The target is a DUF559 domain-containing protein from Robertkochia marina, or possibly one domain of it.

Target sequence: MWKGANQQTFLKARELRRHTTESESVMKTLLNSNQFKAYKFRYQHPLGIYIVDFYSHRLQLVIEVDGEYHNTKKQIEFDNKRTEFLEYHNLKVIRFSNRMVLNNIKQVELALRSLIENNFPSAL

Starting nanobody, numbered sequentially along the chain: QVQLVESGGGLVQAGGSLRLSCAASGFTYPITFDYWYRQAPGKEREWVAAILVVTGFTEYADSVKGRFTISRDNAKNTVYLQMNSLKPEDTAVYYCYVDNLGDYWGQGTQVTVSA

Predicted complex (target, then binder):
């Protein structure tokens, strides 16, 4: 049972994880809405050794909801390797902060519409 | 080839101002997000500000809110960081970062704020 200084670290980790889960739920709701449901974004989709937050095969698009504004050197290197892997497989990646998703979902909606319109192949 | 070129760093007295620029070139798609990060000696890199290009929406770290302003000239594909009321604790290497279907970092520009 961890107490004292470890308890403070544990409580911080729980709170951060809870906000990440909330933002992913909000994003999932947006992506299942009428304007995006046709792209069939899959939640927590496996791609190689990685699991991505949201994936649309039709768009070849990965959406990540990042929980951090403060990047450590190790986390930056991990994120770079993940991005290199996804780009090597011709997947496009866009990241939104938890903050933006939780507090400014309309901005996320507008950004996604613009990004998809600019990058969606002529179809049908 | 993608290039991010920062400029505008330097030495300034506390209470002063600096304007950083980051000119972006070589992107195939329109830039979606511009960010500023900074790294002080012996510390981890930290996020400072972000702008969503399509809407102009901005966010700031609590430590700089009200003092720093991120902005963009879309015609020049250049993002700016106006830094006012500078404090010695703002001393760091400042990096521009672009999240545009990939991760792109500039090489950084030094900002030093003397007491």
């Amino acid at each position: 049972m961890w107490k004292g200084a470890n308890q403070q670290t544990f409580l911080k980790a729980r709170e951060l994880r809870r906000h990440t889960t909330e933002s992913e739920s909000v994003m999932k709701t947006l992506l299942n809405s009428n304007q995006f449901k046709a792209y069939k974004f899959r939640y927590q989709h496996p791609l190689g050794i990685y699991i991505v937050d949201f994936y649309s095969h039709r768009l070849q698009l990965v959406i990540e909801v990042d929980g951090e504004y403060h990047n450590t050197k190790k986390q930056i290197e991990f994120d770079n390797k993940r991005t290199e892997f996804l780009e090597y497989h011709n997947l496009k990646v866009i990241r939104f902060s938890n903050r933006m998703v939780l507090n400014n979902i309309k901005q996320v909606e507008l950004a996604l519409r613009s990004l998809i319109e600019n990058n969606f192949p002529s179809a049908l | 080839q993608v290039q991010l070129v920062e400029s505008g760093g330097g030495l300034v007295q506390a209470g002063g101002s600096l304007r950083l620029s980051c000119a972006a070139s070589g992107f195939t798609y329109p830039i979606t997000f511009d960010y500023w990060y900074r790294q002080a000696p012996g510390k981890e890199r930290e996020w400072v500000a972000a702008i969503l290009v399509v809407t102009g929406f901005t966010e700031y770290a609590d430590s700089v809110k009200g003092r720093f302003t991120i902005s963009r000239d879309n015609a020049k594909n250049t993002v700016y960081l106006q830094m006012n009321s500078l404090k010695p604790e703002d001393t760091a290497v400042y990096y521009c970062y672009v999240d545009n279907l990939g991760d792109y970092w500039g090489q950084g520009t030094q900002v030093t704020v003397s007491a």

All structures and binding effects here are predictions from modelled interfaces, not measurements.

Q: Is the T32I variant predicted to bind more strongly or more weakly than the starting design?

A: More strongly. In the binder's CDR1, T32 rests against target I94. Isoleucine keeps that contact and also reaches target L115, although binder V54 loses touch with target A111. Trading a hydroxyl for more hydrocarbon probably suits these nonpolar neighbors. This variant becomes the template, the best design so far, on which the next round builds.

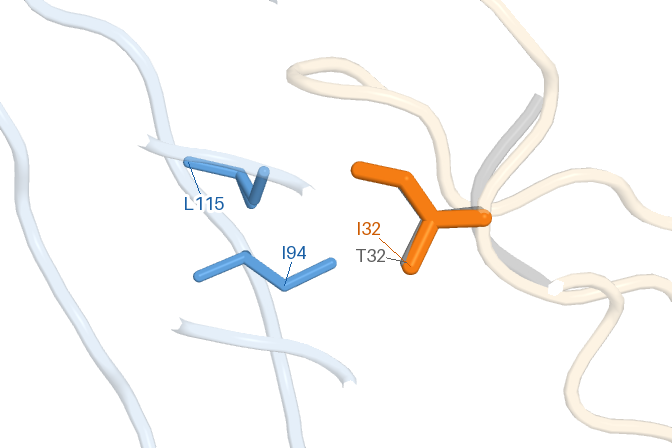
T32I beside target I94 and L115, with the old side chain in gray, the new one in orange and target residues in blue. Dashes in these pictures mark polar contacts in a single prediction; the text follows the consensus of the predictions, so the two can differ.

Q: Is the L52Q version expected to be a better binder than the template?

A: No, a much poorer one. L52 in CDR2 lies against target Q107 and A111, and with glutamine the model finds no reliable binding arrangement. A polar amide may be a poor replacement for a snugly fitting leucine. The template keeps L52.

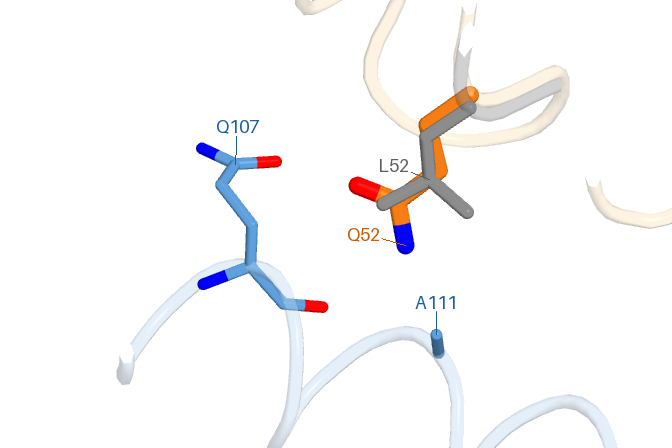
L52Q overlaid on the template's pose, with target Q107 and A111.

Q: In predicted binding, is F33L an improvement or a regression?

A: A large regression. F33 in CDR1 sits against a hydrophobic patch formed by target I94, F96 and M100, and the leucine variant cannot be placed with confidence. Leucine is also nonpolar, so the ring's size and flat shape probably matter. F33 stays.

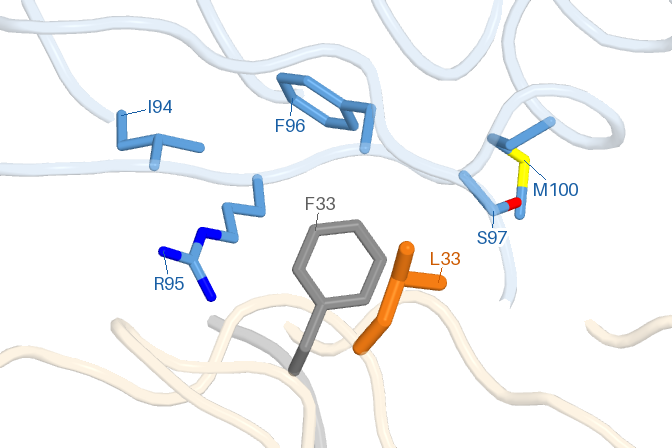
F33L with target I94, F96 and M100.

Q: Which word fits the predicted binding of D99T, stronger or weaker?

A: Weaker, by a wide margin. D99 in CDR3 hydrogen bonds to the backbone of target R95, on a strand. With threonine, no dependable complex emerges. Its hydroxyl may lack the reach and accepting strength of the carboxylate. The substitution is dropped.

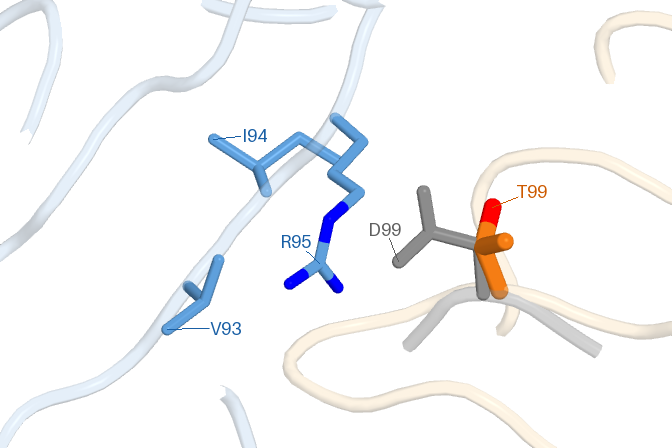
D99T beside target V93, I94 and R95.

Q: Does the model make V54T a better binder than the template?

A: No, a far poorer one. V54 in CDR2 touches target S114, on a helix, and the threonine variant has no convincing docked position. The two side chains are nearly the same shape, so the likely problem is the polar hydroxyl replacing a methyl group. V54 remains.

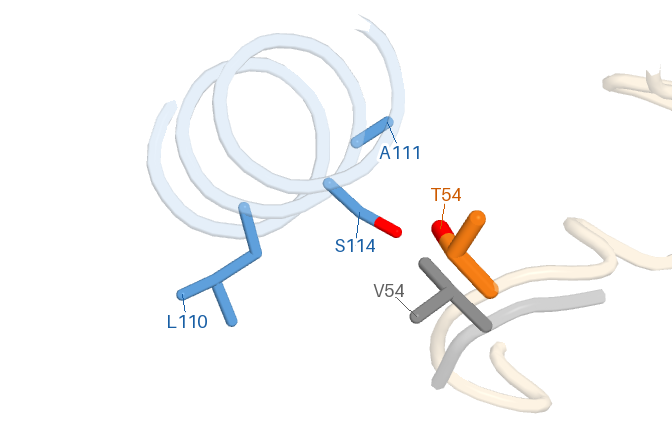
V54T with target L110, A111 and S114.

Q: Is T55S a predicted step forward or back?

A: A step forward. T55 in CDR2 hydrogen bonds to target Q107 and leans on Q107 and L110. Serine keeps only the hydrogen bond, while binder V54 gains contact with target L110 and binder D99 with target I94. Removing the methyl group may let the loop settle closer to the helix. T55S joins T32I in the template.

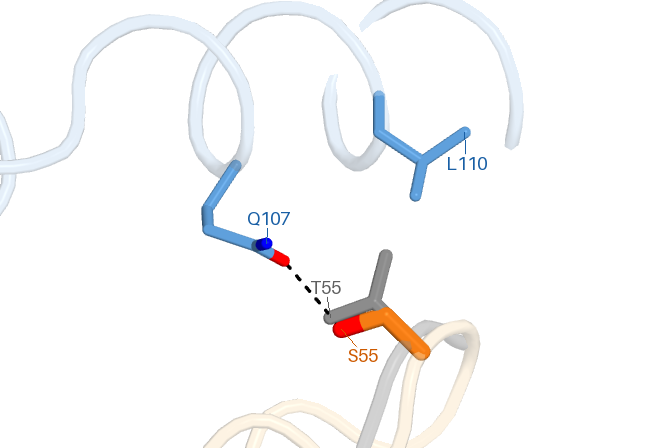
T55S with target Q107 and L110.

Q: With S55 in place, is V54T predicted to strengthen or weaken binding?

A: To weaken it greatly. Binder V54 now touches target L110 as well as S114, and threonine again leaves the pose uncertain. The same result in both backgrounds supports the idea that this spot favors a nonpolar group. The template is unchanged.

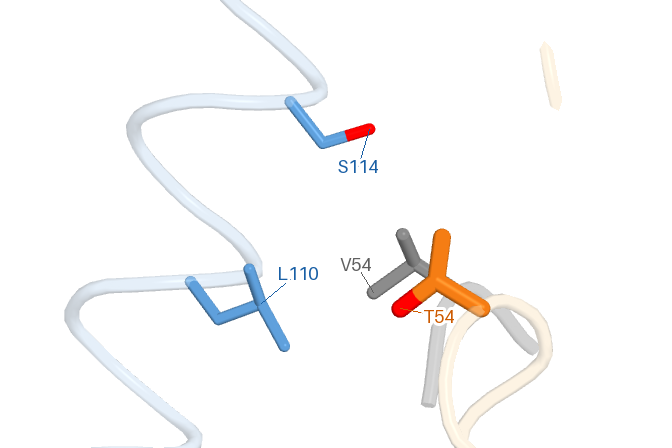
V54T superimposed on the S55 template's pose, with target L110 and S114.

Q: Should the L101D version bind better than the template, according to the model?

A: No, far worse. In the template, L101 of CDR3 nestles against target K92, N119 and F120. The aspartate variant yields no trustworthy pose. Despite the nearby lysine, a short, charged side chain probably cannot replace leucine's nonpolar contact and is costly to shield from water. L101 is kept.

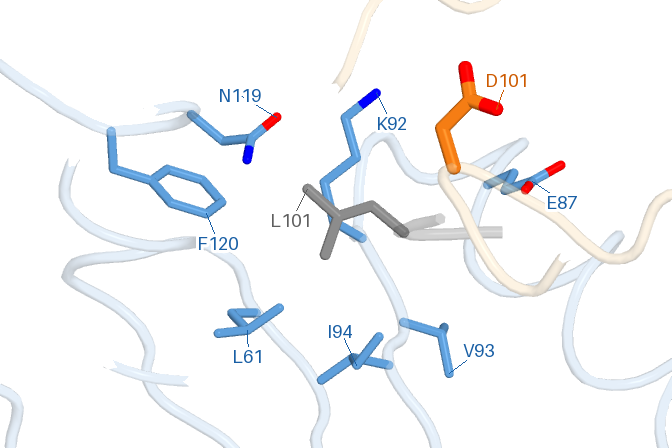
L101D laid over the template's pose, with target residues including K92, N119 and F120.

Q: Does D99A improve on the template's computed binding or regress from it?

A: It regresses sharply. Binder D99 touches target I94 and hydrogen bonds to the R95 backbone, whereas alanine makes no consistent contact. Binder Y35 and E59 also lose target Y69, and binder L101 loses target F120. New contacts from binder F33 to target A111 and binder E44 to target N71 do not compensate. Taken with D99T, this suggests that the carboxylate anchors the wider interface, and it stays.

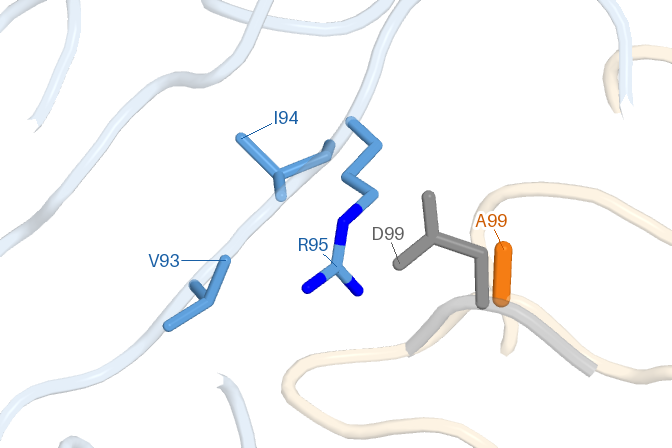
D99A next to target V93, I94 and R95.

Q: Stronger or weaker: what is the prediction for F57W?

A: Weaker. F57 in CDR2 lies across target M100, N104 and Q107. Tryptophan retains these contacts and adds a hydrogen bond to N104, but the backbone hydrogen bond between binder G102 and target V93 disappears. The bulkier ring may shift how the binder sits, though the contacts do not settle the cause. The template keeps F57.

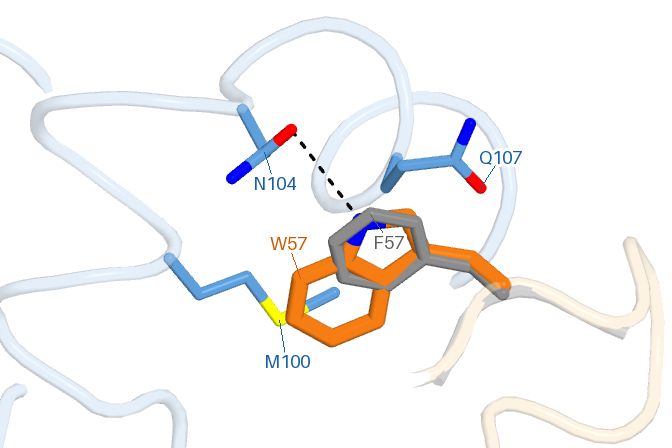
F57W with target M100, N104 and Q107.

Q: Is G102Y expected to outperform the template as a binder?

A: No, it is a poorer binder. G102 in CDR3 forms a backbone hydrogen bond with target V93. Tyrosine gives this up and touches target T83 and E87 instead. Binder Y29 gains target K92, but binder L101 loses target N119 and F120. Making room for a ring where there was no side chain probably displaces the loop. Glycine is retained.

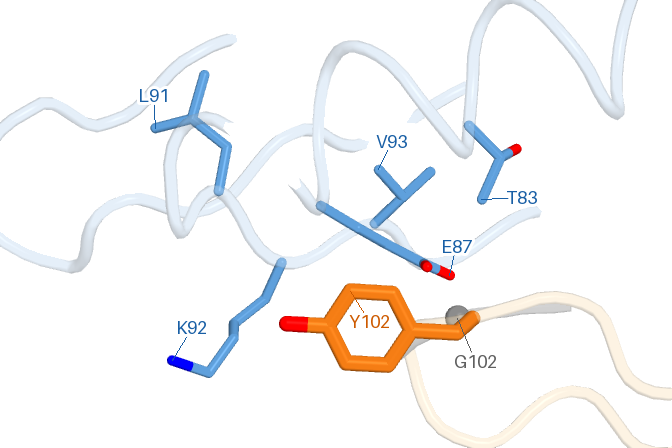
G102Y with target residues including T83, E87 and V93.

Q: For modelled binding, is L52W a gain or a setback?

A: A major setback. Where binder L52 fits against target Q107 and A111, tryptophan leaves the model without a credible complex. The large ring probably crowds the helix. Together with L52Q, this suggests that the site needs both moderate size and nonpolar character, so leucine stays.

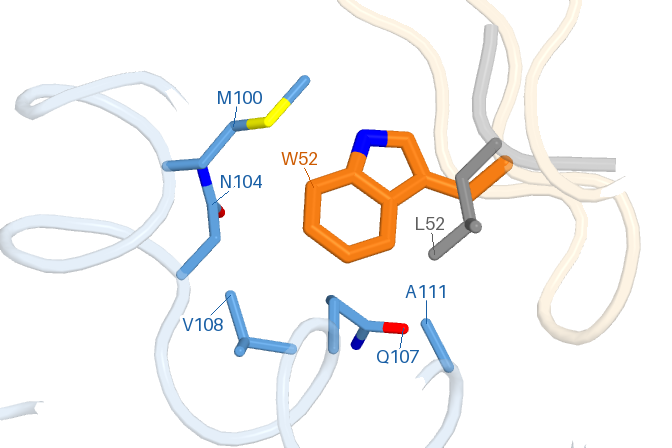
L52W with target residues including Q107, V108 and A111.

Q: Does Y35V make predicted binding stronger or weaker?

A: Much weaker. Y35 in the binder's CDR1 meets Y69 on a target loop, and the valine variant finds no well-defined placement. Valine is probably too short to replace the contact between the aromatic side chains. The substitution is not carried forward.

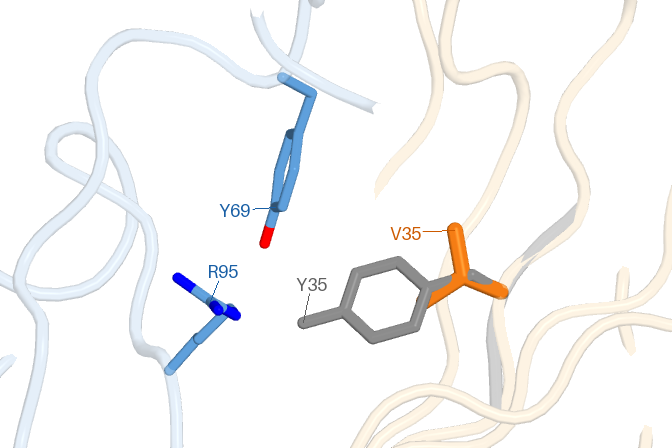
Y35V overlaid on the template's pose, with target Y69 and R95.

Q: Would the F33V version be a better binder in the model?

A: No, a much poorer one. Valine replaces the binder ring that covers target I94, F96 and M100, and the binding mode becomes uncertain. As with leucine, a smaller aliphatic side chain seems unable to fill this patch. The template keeps phenylalanine.

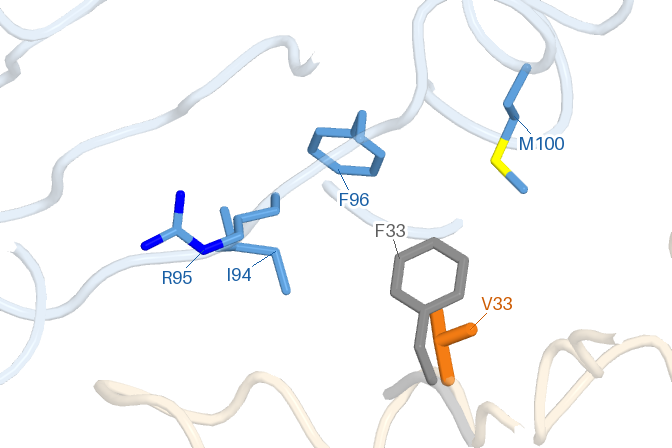
F33V superimposed on the template's pose, with target I94, F96 and M100.

Q: Is Y29R predicted to be an improvement or a regression?

A: A large improvement. Y29 in CDR1 rests against target N118 and N119 at the end of a helix. Arginine still touches N119 and hydrogen bonds to the N118 backbone. Its long, positive side chain plausibly suits the exposed carbonyls at a helix's C-terminal end. Binder L101 gains target I94 as binder D99 loses it. The backbone bond from binder G102 to target V93 also goes, so that bond appears dispensable. Y29R enters the template.

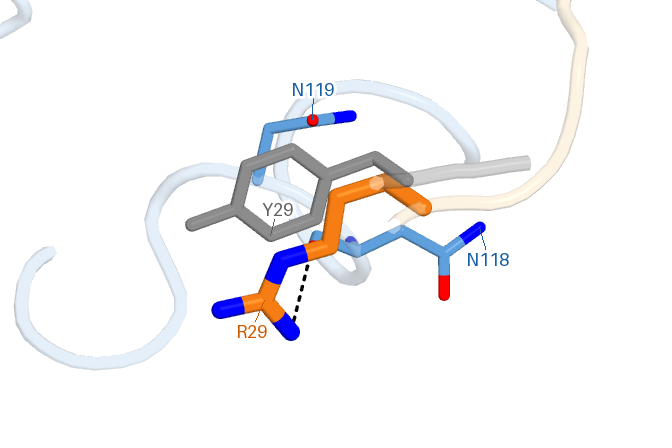
Y29R with target N118 and N119.

Q: Is the computed binding of F57Y stronger or weaker than the template's?

A: Neither; it is about equal. Like phenylalanine, tyrosine at binder position 57 contacts target M100, N104 and Q107, and it adds a hydrogen bond to N104. That bond may do little more than repay the cost of taking the hydroxyl out of water. Neither F57W nor F57Y turns it into an advantage, and F57 stays.

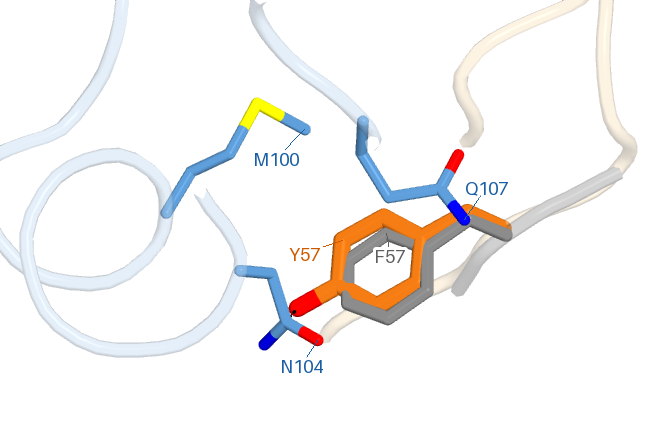
F57Y beside target M100, N104 and Q107.

Q: Does the prediction rate V54L a better binder than the template?

A: No, a far poorer one. Binder V54 touches target L110 and S114, while leucine holds only L110. Binder R29 loses its hydrogen bond to the target N118 backbone, and binder L101 trades target I94 for L115. The longer side chain may push the binder out of position, so given the V54T results, both size and polarity seem to matter here. The substitution is set aside.

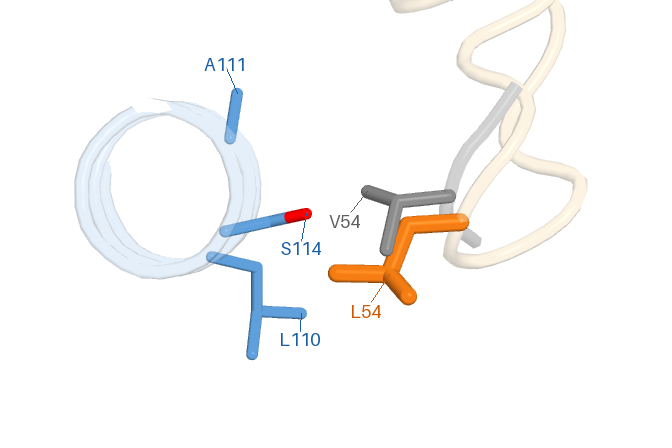
V54L with target L110, A111 and S114.

The best design overall carries Y29R/T32I/T55S and is predicted to bind far better than the starting design, with a confidently modelled interface.

Final sequence: QVQLVESGGGLVQAGGSLRLSCAASGFTRPIIFDYWYRQAPGKEREWVAAILVVSGFTEYADSVKGRFTISRDNAKNTVYLQMNSLKPEDTAVYYCYVDNLGDYWGQGTQVTVSA

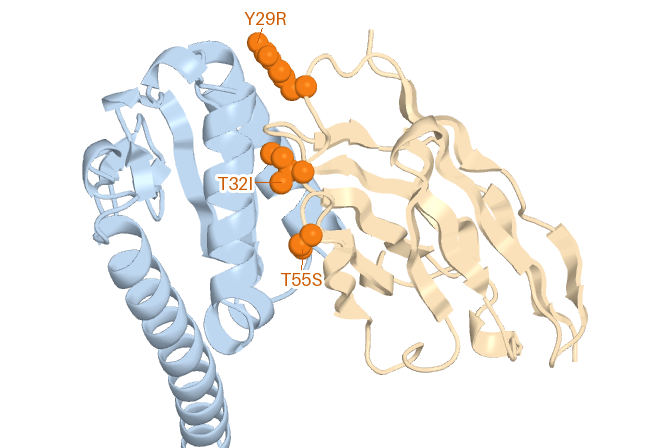
The final complex, with the target in pale blue, the binder in pale orange and the side chains changed from the start as orange spheres.

Against this target, the predictions favor closely fitted nonpolar side chains combined with well-placed hydrogen bonds. In CDR1, that means isoleucine at 32 against target I94 and L115, phenylalanine at 33 over target I94, F96 and M100, and tyrosine at 35 against target Y69. Arginine at 29 reaches the target N118 backbone and gives the largest predicted gain.

In CDR2, the target helix running from Q107 to S114 is best matched by leucine at 52, valine at 54 and a small hydrogen-bonding serine at 55. Phenylalanine and tyrosine serve about equally at 57. In CDR3, the predictions favor aspartate at 99 for the target R95 backbone, leucine at 101 and glycine at 102. The model also has binder D103 forming a salt bridge with target R95 and binder E59 hydrogen bonding to target Y69, though neither position was varied.

The changes to avoid, by these predictions, are shrinking the rings at 33 or 35, removing the carboxylate at 99, putting polar groups at 52, 54 or 101, and adding substantial bulk at 52, 54, 57 or 102.